Target, small ribosomal subunit protein uS11 from Dictyoglomus turgidum: MAKKKRTRGPKKEKRIVPVGVAHINSTFNNTIVTITDPEGNVLTWGSGGTAGFKGTKKGTPFAAQLAAEMAAKKAISEYGMKKVDVLVKGPGPGRETAIRALQAAGLEISLIKDVTPIPHNGCRPPRRRRV

Starting design, a 68-residue minibinder: GPEKYTVKELIDKDGNIVRYQIYDSDGELVFDAEMKDNEKNRKTMREIYRDYEDDGIEIIIEKYYLNQ

A model of the two together, with the target as the first chain:
Amino acid sequence: MAKKKRTRGPKKEKRIVPVGVAHINSTFNNTIVTITDPEGNVLTWGSGGTAGFKGTKKGTPFAAQLAAEMAAKKAISEYGMKKVDVLVKGPGPGRETAIRALQAAGLEISLIKDVTPIPHNGCRPPRRRRV
Amino acid sequence: GPEKYTVKELIDKDGNIVRYQIYDSDGELVFDAEMKDNEKNRKTMREIYRDYEDDGIEIIIEKYYLNQ
Repeated sequence: MAKKKRTRGPKKEKRIVPVGVAHINSTFNNTIVTITDPEGNVLTWGSGGTAGFKGTKKGTPFAAQLAAEMAAKKAISEYGMKKVDVLVKGPGPGRETAIRALQAAGLEISLIKDVTPIPHNGCRPPRRRRV
Repeated sequence: GPEKYTVKELIDKDGNIVRYQIYDSDGELVFDAEMKDNEKNRKTMREIYRDYEDDGIEIIIEKYYLNQ
């Protein structure tokens, strides 16, 4: 009997990622925390939505705290993560709260870098009124 | 009508997605991440889209080719 029992049967049983990168995308309407390995593979994520909030409440500092906590706890429990570099993007009020929540969940923060990007292809609205 | 967010998949000369940007209905950037292009990351992004869709937001995907 093929005890492959599960369709998951790659040779890699368990992946341990002790060092990673936490991407915090914080706006007034949501905070999304994505934790990757150093090569950019996403391991886990959390958001105001995964924390159970809806609408603009997803952008509150409390939602950001829960989003970061959820992502960090999964990174620790599923991947053994110990340390992260933090890349913070966006103007949302949950920026600092998310960073503190990563640390409170048990991740050591090696670096914090503010990398708020310039939107591609004119996606930033002009200052004129929109219809 | 549902509120619409636009995802821009930034694609390199080899056809790989190298960056995801999500813009809200007002054109404000709400998500930006550089990622490797692989099945797991594409799946993660679909889960993130679902997070917005759970609020009734429609996700529109556009591809932008960076080095054509």

The site centers on a β-sheet face of the target that carries H23, N25, T27, I32, T34 and W45, flanked by the E39–V42 loop and by G55 and K58. The binder meets it mainly with its third strand, its first helix and the loop between them. All structures and binding outcomes here are computed predictions, and none has been measured. Each trial mutates the template, meaning the best design so far, and is compared with it.

In trial 1, it would seem that L10A leaves predicted affinity for the target where it was. L10, on the binder's first strand, lies against target H120, whereas alanine keeps no stable contact. That contact appears dispensable, and the starting design remains the template.

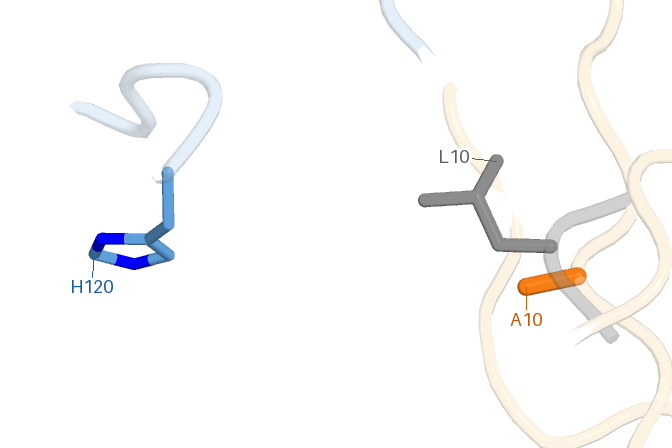
L10A beside target H120, with the old side chain in gray, the new one in orange and target residues in blue. Here and below, any dashes link polar atoms that lie close in one sampled model; the description keeps to bonds found in a majority of the models.

The D55Y variant of trial 2 is expected to lose a great deal of affinity. In the binder's helix, D55 hydrogen-bonds to the backbone of target G55 and forms a salt bridge with target K58. With tyrosine, the binder cannot be placed reliably, so the new contacts are unknown. Loss of the negative charge is a plausible cause, possibly compounded by the bulk of the ring. D55 is retained.

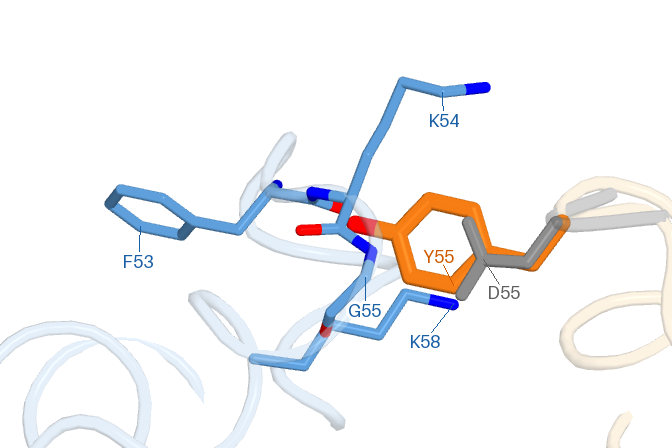
D55Y, laid onto the earlier design's pose, with target F53, K54, G55 and K58.

According to the structural model, Q21E in trial 3 increases binding to the target. Q21, on the binder's second strand, only grazes target I118 and H120, and glutamate makes no persistent contact, so the contacts do not explain the gain. Long-range attraction to the target's lysine- and arginine-rich sequence is one possibility. The Q21E design becomes the template.

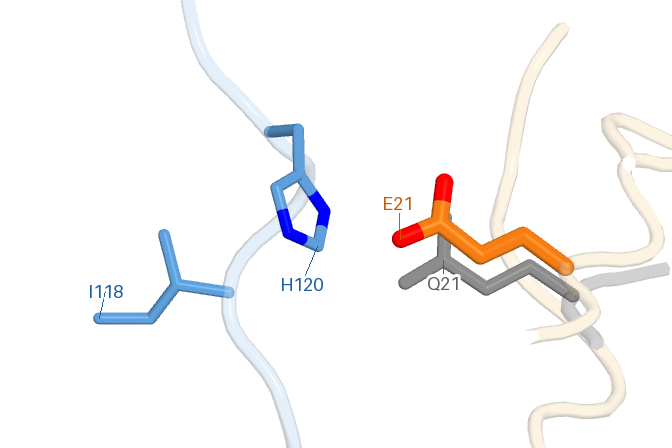
Q21E with target I118 and H120.

Trial 4 gives mutant M35L, with predicted target binding enhanced. Both methionine and leucine at this third-strand position rest against target V42, but in the mutant the neighboring binder residue K36 gains a backbone-to-backbone hydrogen bond with target G40. The shorter, less flexible leucine may preserve the hydrophobic contact while letting the binder's loop settle against the target's. The template is now Q21E/M35L.

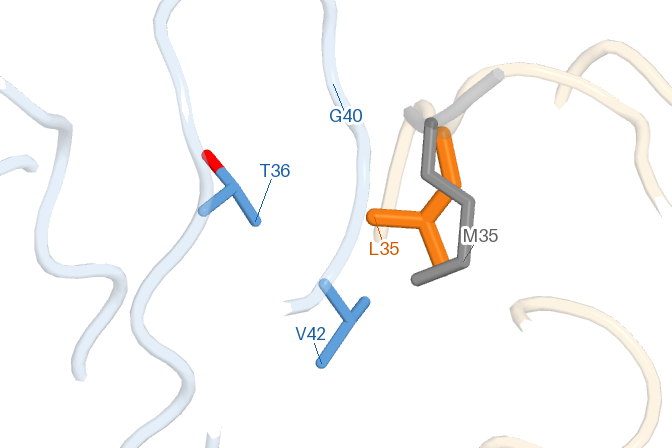
M35L with target T36, G40 and V42.

In trial 5, A33L would seem to raise predicted affinity. A33, also on the binder's third strand, makes only glancing contact with target K89, while leucine reaches H23 and T34 on the target's sheet. The larger nonpolar side chain probably covers surface that a methyl group leaves exposed. The mutation is carried forward, making the template Q21E/A33L/M35L.

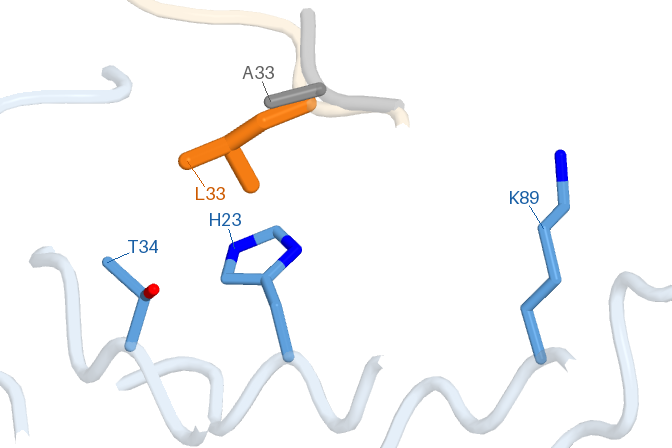
A33L with target H23, T34 and K89.

The F31T variant of trial 6 is predicted to lose much of its affinity. F31, on the binder's third strand, lies across target N25 and I32. Threonine keeps N25 and touches K89 but no longer reaches I32, and the binder shifts. Along the same strand, V30 loses target T27, L33 loses target T34, and D32 loses its backbone hydrogen bond to target N25. New contacts with target N29, E39 and P117 do not compensate. The phenyl ring appears to seat the whole strand, and F31 stays.

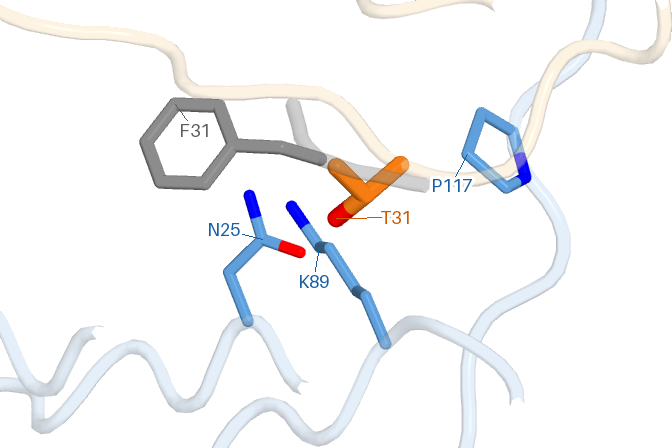
F31T with target N25, K89 and P117, the old binder laid onto the new pose.

According to the model, D51N in trial 7 sharply decreases binding. D51, in the binder's helix, hydrogen-bonds to target N30 and S47 and holds target K58 through a salt bridge and a backbone hydrogen bond. Asparagine retains only the bond to S47. The pose moves, separating binder I48 from target I32 and binder D55 from the backbone of target G55, although binder E21 gains a hydrogen bond to target H120. Because the amide is nearly the same size as the carboxylate, the loss points to charge and hydrogen-bond acceptance. The template keeps D51.

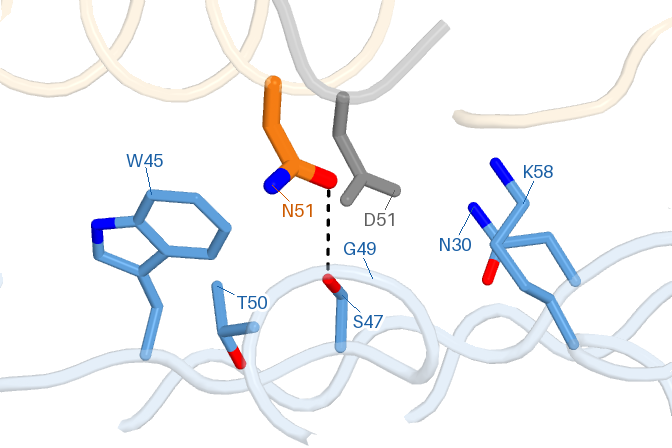
D51N with target N30, W45, S47, G49, T50 and K58.

Trial 8 gives mutant V30L, with computed target binding preserved. Either side chain at this position on the binder's third strand rests on target T27. The extra carbon finds no new partner, which may be why it brings no benefit, and the template is unchanged.

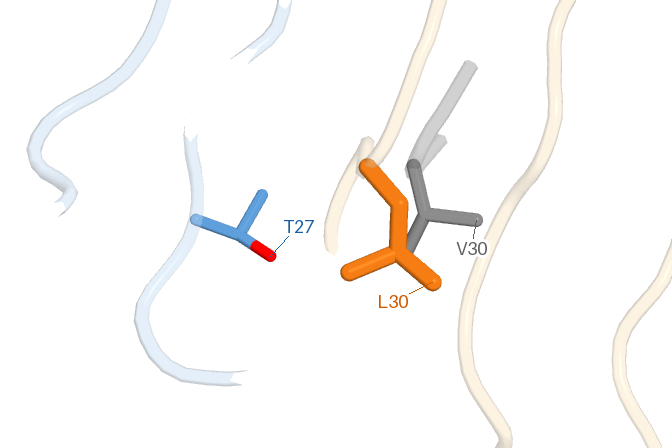
V30L with target T27.

It would seem that L33V, in trial 9, leaves predicted affinity about level. Valine keeps leucine's contact with target H23 but gives up T34. The binder repositions, bringing its L10 against target H120 and its D32 against target P117, which may offset that loss. Taken with the alanine result, this suggests that position 33 benefits from a nonpolar side chain large enough to reach H23. L33 remains in the template.

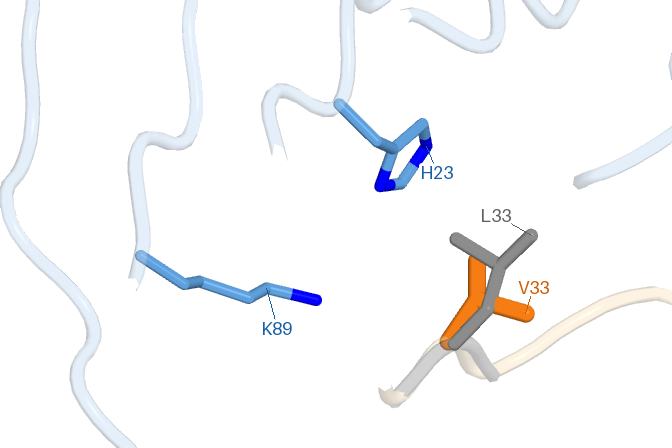
L33V with target H23 and K89, the old binder laid onto the new pose.

The F31H variant of trial 10 is expected to bind far more weakly. Histidine lies against target N25 and I32 just as phenylalanine does, so the contacts alone do not account for the drop. The smaller, more polar imidazole is probably costlier to bury beside I32, implying that a ring is not sufficient here. The mutation is discarded.

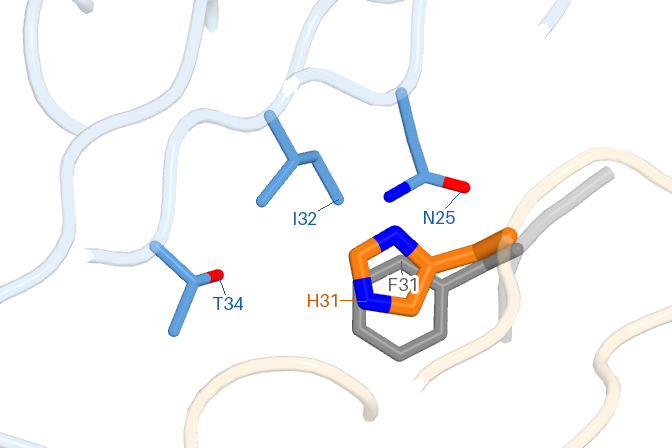
F31H with target N25, I32 and T34.

In the structural model, D55T in trial 11 greatly reduces binding. Threonine still touches target K58 but forms neither the salt bridge nor the hydrogen bond to the backbone of target G55. The pose shifts, and binder D51 comes against target W45. A small neutral residue thus fares poorly where a large one also did, which implicates the missing carboxylate more than size. D55 is again retained.

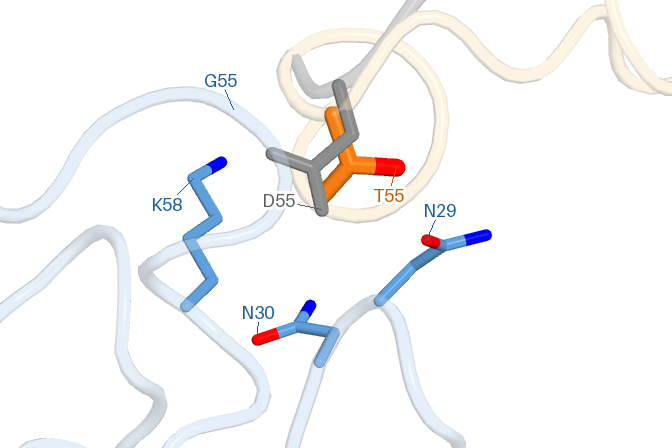
D55T with target N29, N30, G55 and K58, the old binder laid onto the new pose.

Trial 12 gives mutant F31S, with predicted target binding strongly diminished. Serine stays against target N25 and adds a hydrogen bond to it, but leaves target I32. Like threonine and histidine, it is smaller and more polar than phenylalanine, and the new bond seems a poor exchange for broad hydrophobic cover. The template keeps F31.

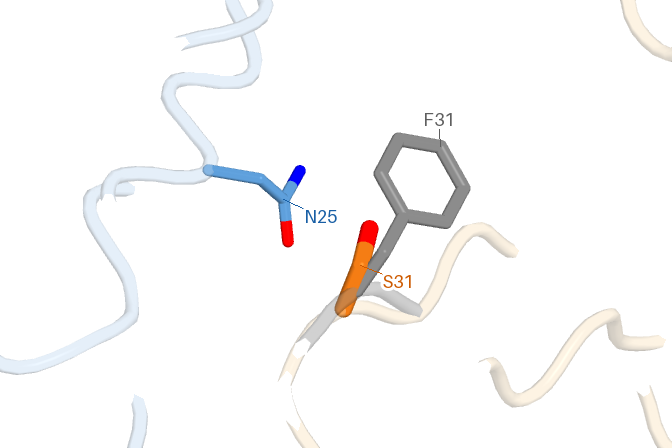
F31S with target N25, the old binder laid onto the new pose.

In trial 13, I48V would seem to leave computed affinity much as it was. I48, in the binder's helix, sits against target I32 and W45. Valine keeps only W45, and the pose adjusts. The loss may be tolerable because binder F31 and Y52 also cover I32. With no gain, I48 stays.

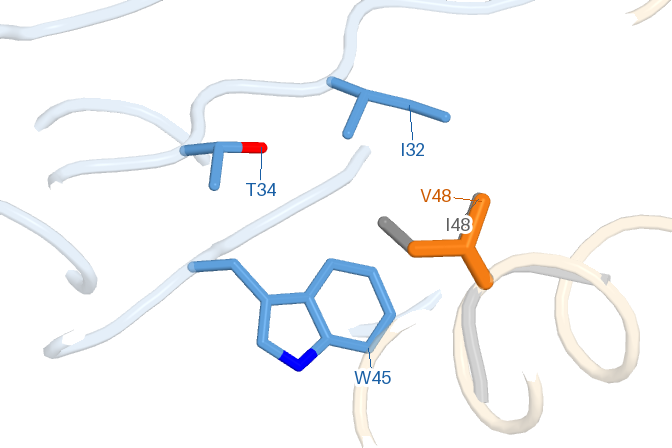
I48V with target I32, T34 and W45.

The N41S variant of trial 14 is predicted to keep the affinity of the template. Binder N41, early in the helix, hydrogen-bonds to the backbone of target G40 and V42, which serine merely brushes. As the pose shifts, binder K40 moves its hydrogen bond from the backbone of target V42 to that of L43, and binder K36 meets target N41. This edge of the interface appears able to rearrange at little cost. The mutation is not adopted.

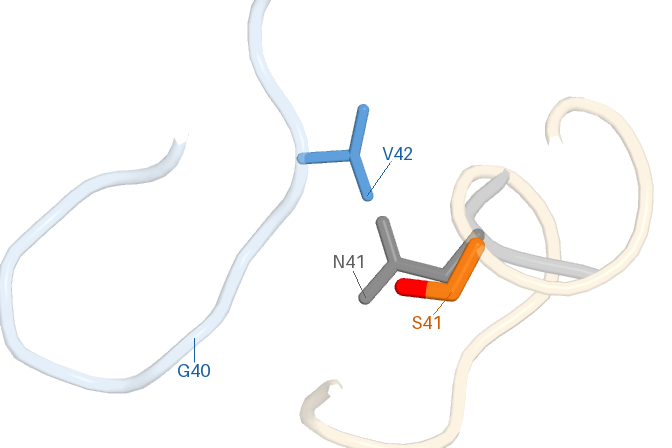
N41S with target G40 and V42, the old binder laid onto the new pose.

According to the model, L29Q in trial 15 leaves binding essentially unaffected. L29, in the loop before the binder's third strand, touches target P117 in the starting design but has no lasting contact in the template. Glutamine restores contact with P117 without evident benefit, suggesting that this patch contributes little. L29 is kept.

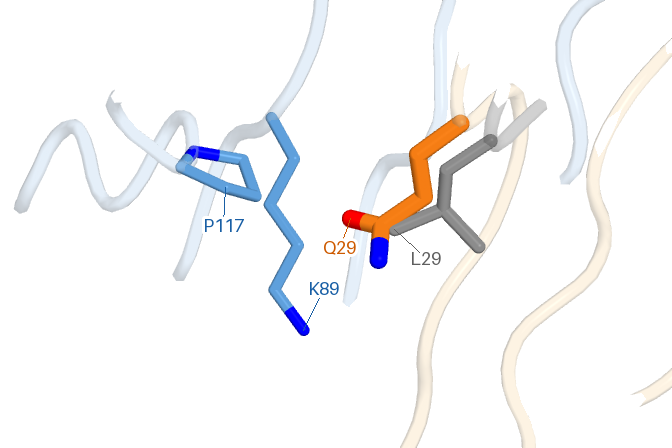
L29Q with target K89 and P117.

Trial 16 gives mutant L35H, with predicted target binding greatly diminished. Histidine keeps leucine's contact with target V42 and adds G40, but the binder shifts, pulling its L33 off target T34 and its K36 off target G40. Contacts gained with target H120 and P117 do not make up the difference. A rigid, polar ring probably suits V42 less well than either aliphatic side chain tried here. The template keeps L35.

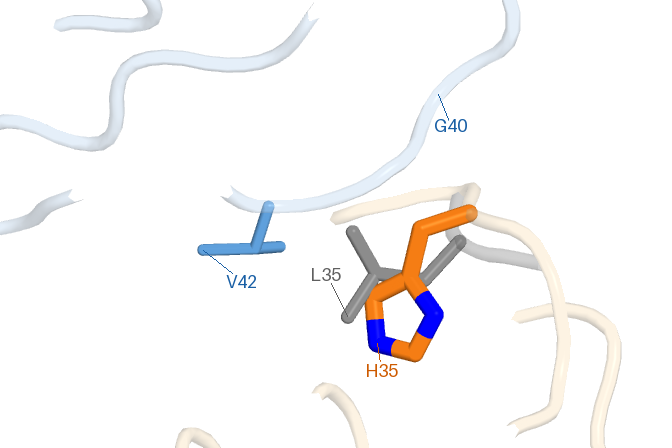
L35H with target G40 and V42, the old binder laid onto the new pose.

It would seem that K36Y, in trial 17, leaves predicted affinity unchanged. In the loop leading to the binder's helix, lysine and tyrosine both lie against target G40 and make the same backbone-to-backbone hydrogen bond with it. Tyrosine also touches target N41. The position probably contributes mainly through its backbone, and K36 is retained.

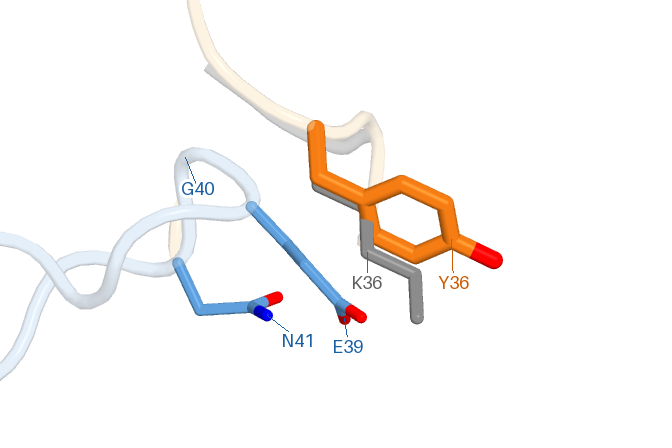
K36Y with target E39, G40 and N41.

The best design overall is Q21E/A33L/M35L, which has a confidently modelled interface and is predicted to bind far better than the starting design: GPEKYTVKELIDKDGNIVRYEIYDSDGELVFDLELKDNEKNRKTMREIYRDYEDDGIEIIIEKYYLNQ

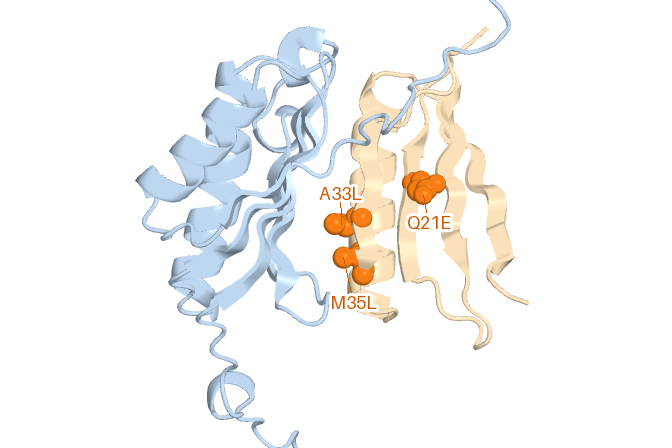
The final complex, with the target in pale blue, the binder in pale orange and the side chains that differ from the start as orange spheres.

For this target, the predictions favor a hydrophobic strand on the sheet face and an acidic helix beside target K58. On the strand, binder position 31 needs a large nonpolar ring such as phenylalanine over target N25 and I32. Position 33 does well with leucine or valine against target H23, and position 35 does best with leucine against target V42. On the helix, aspartates at 51 and 55 pair with target K58 and hydrogen-bond to N30, S47 and the backbone of G55. Glutamate at 21 is also favored, though without a steady contact to explain it. Binder positions 10, 29, 30, 36, 41 and 48 each tolerate the single substitution tried, while the helix contacts made by T44, E47 and Y52 remain untested. The predictions argue against smaller or polar residues at 31, histidine at 35 and neutral replacements for either aspartate, even where these bring new contacts elsewhere.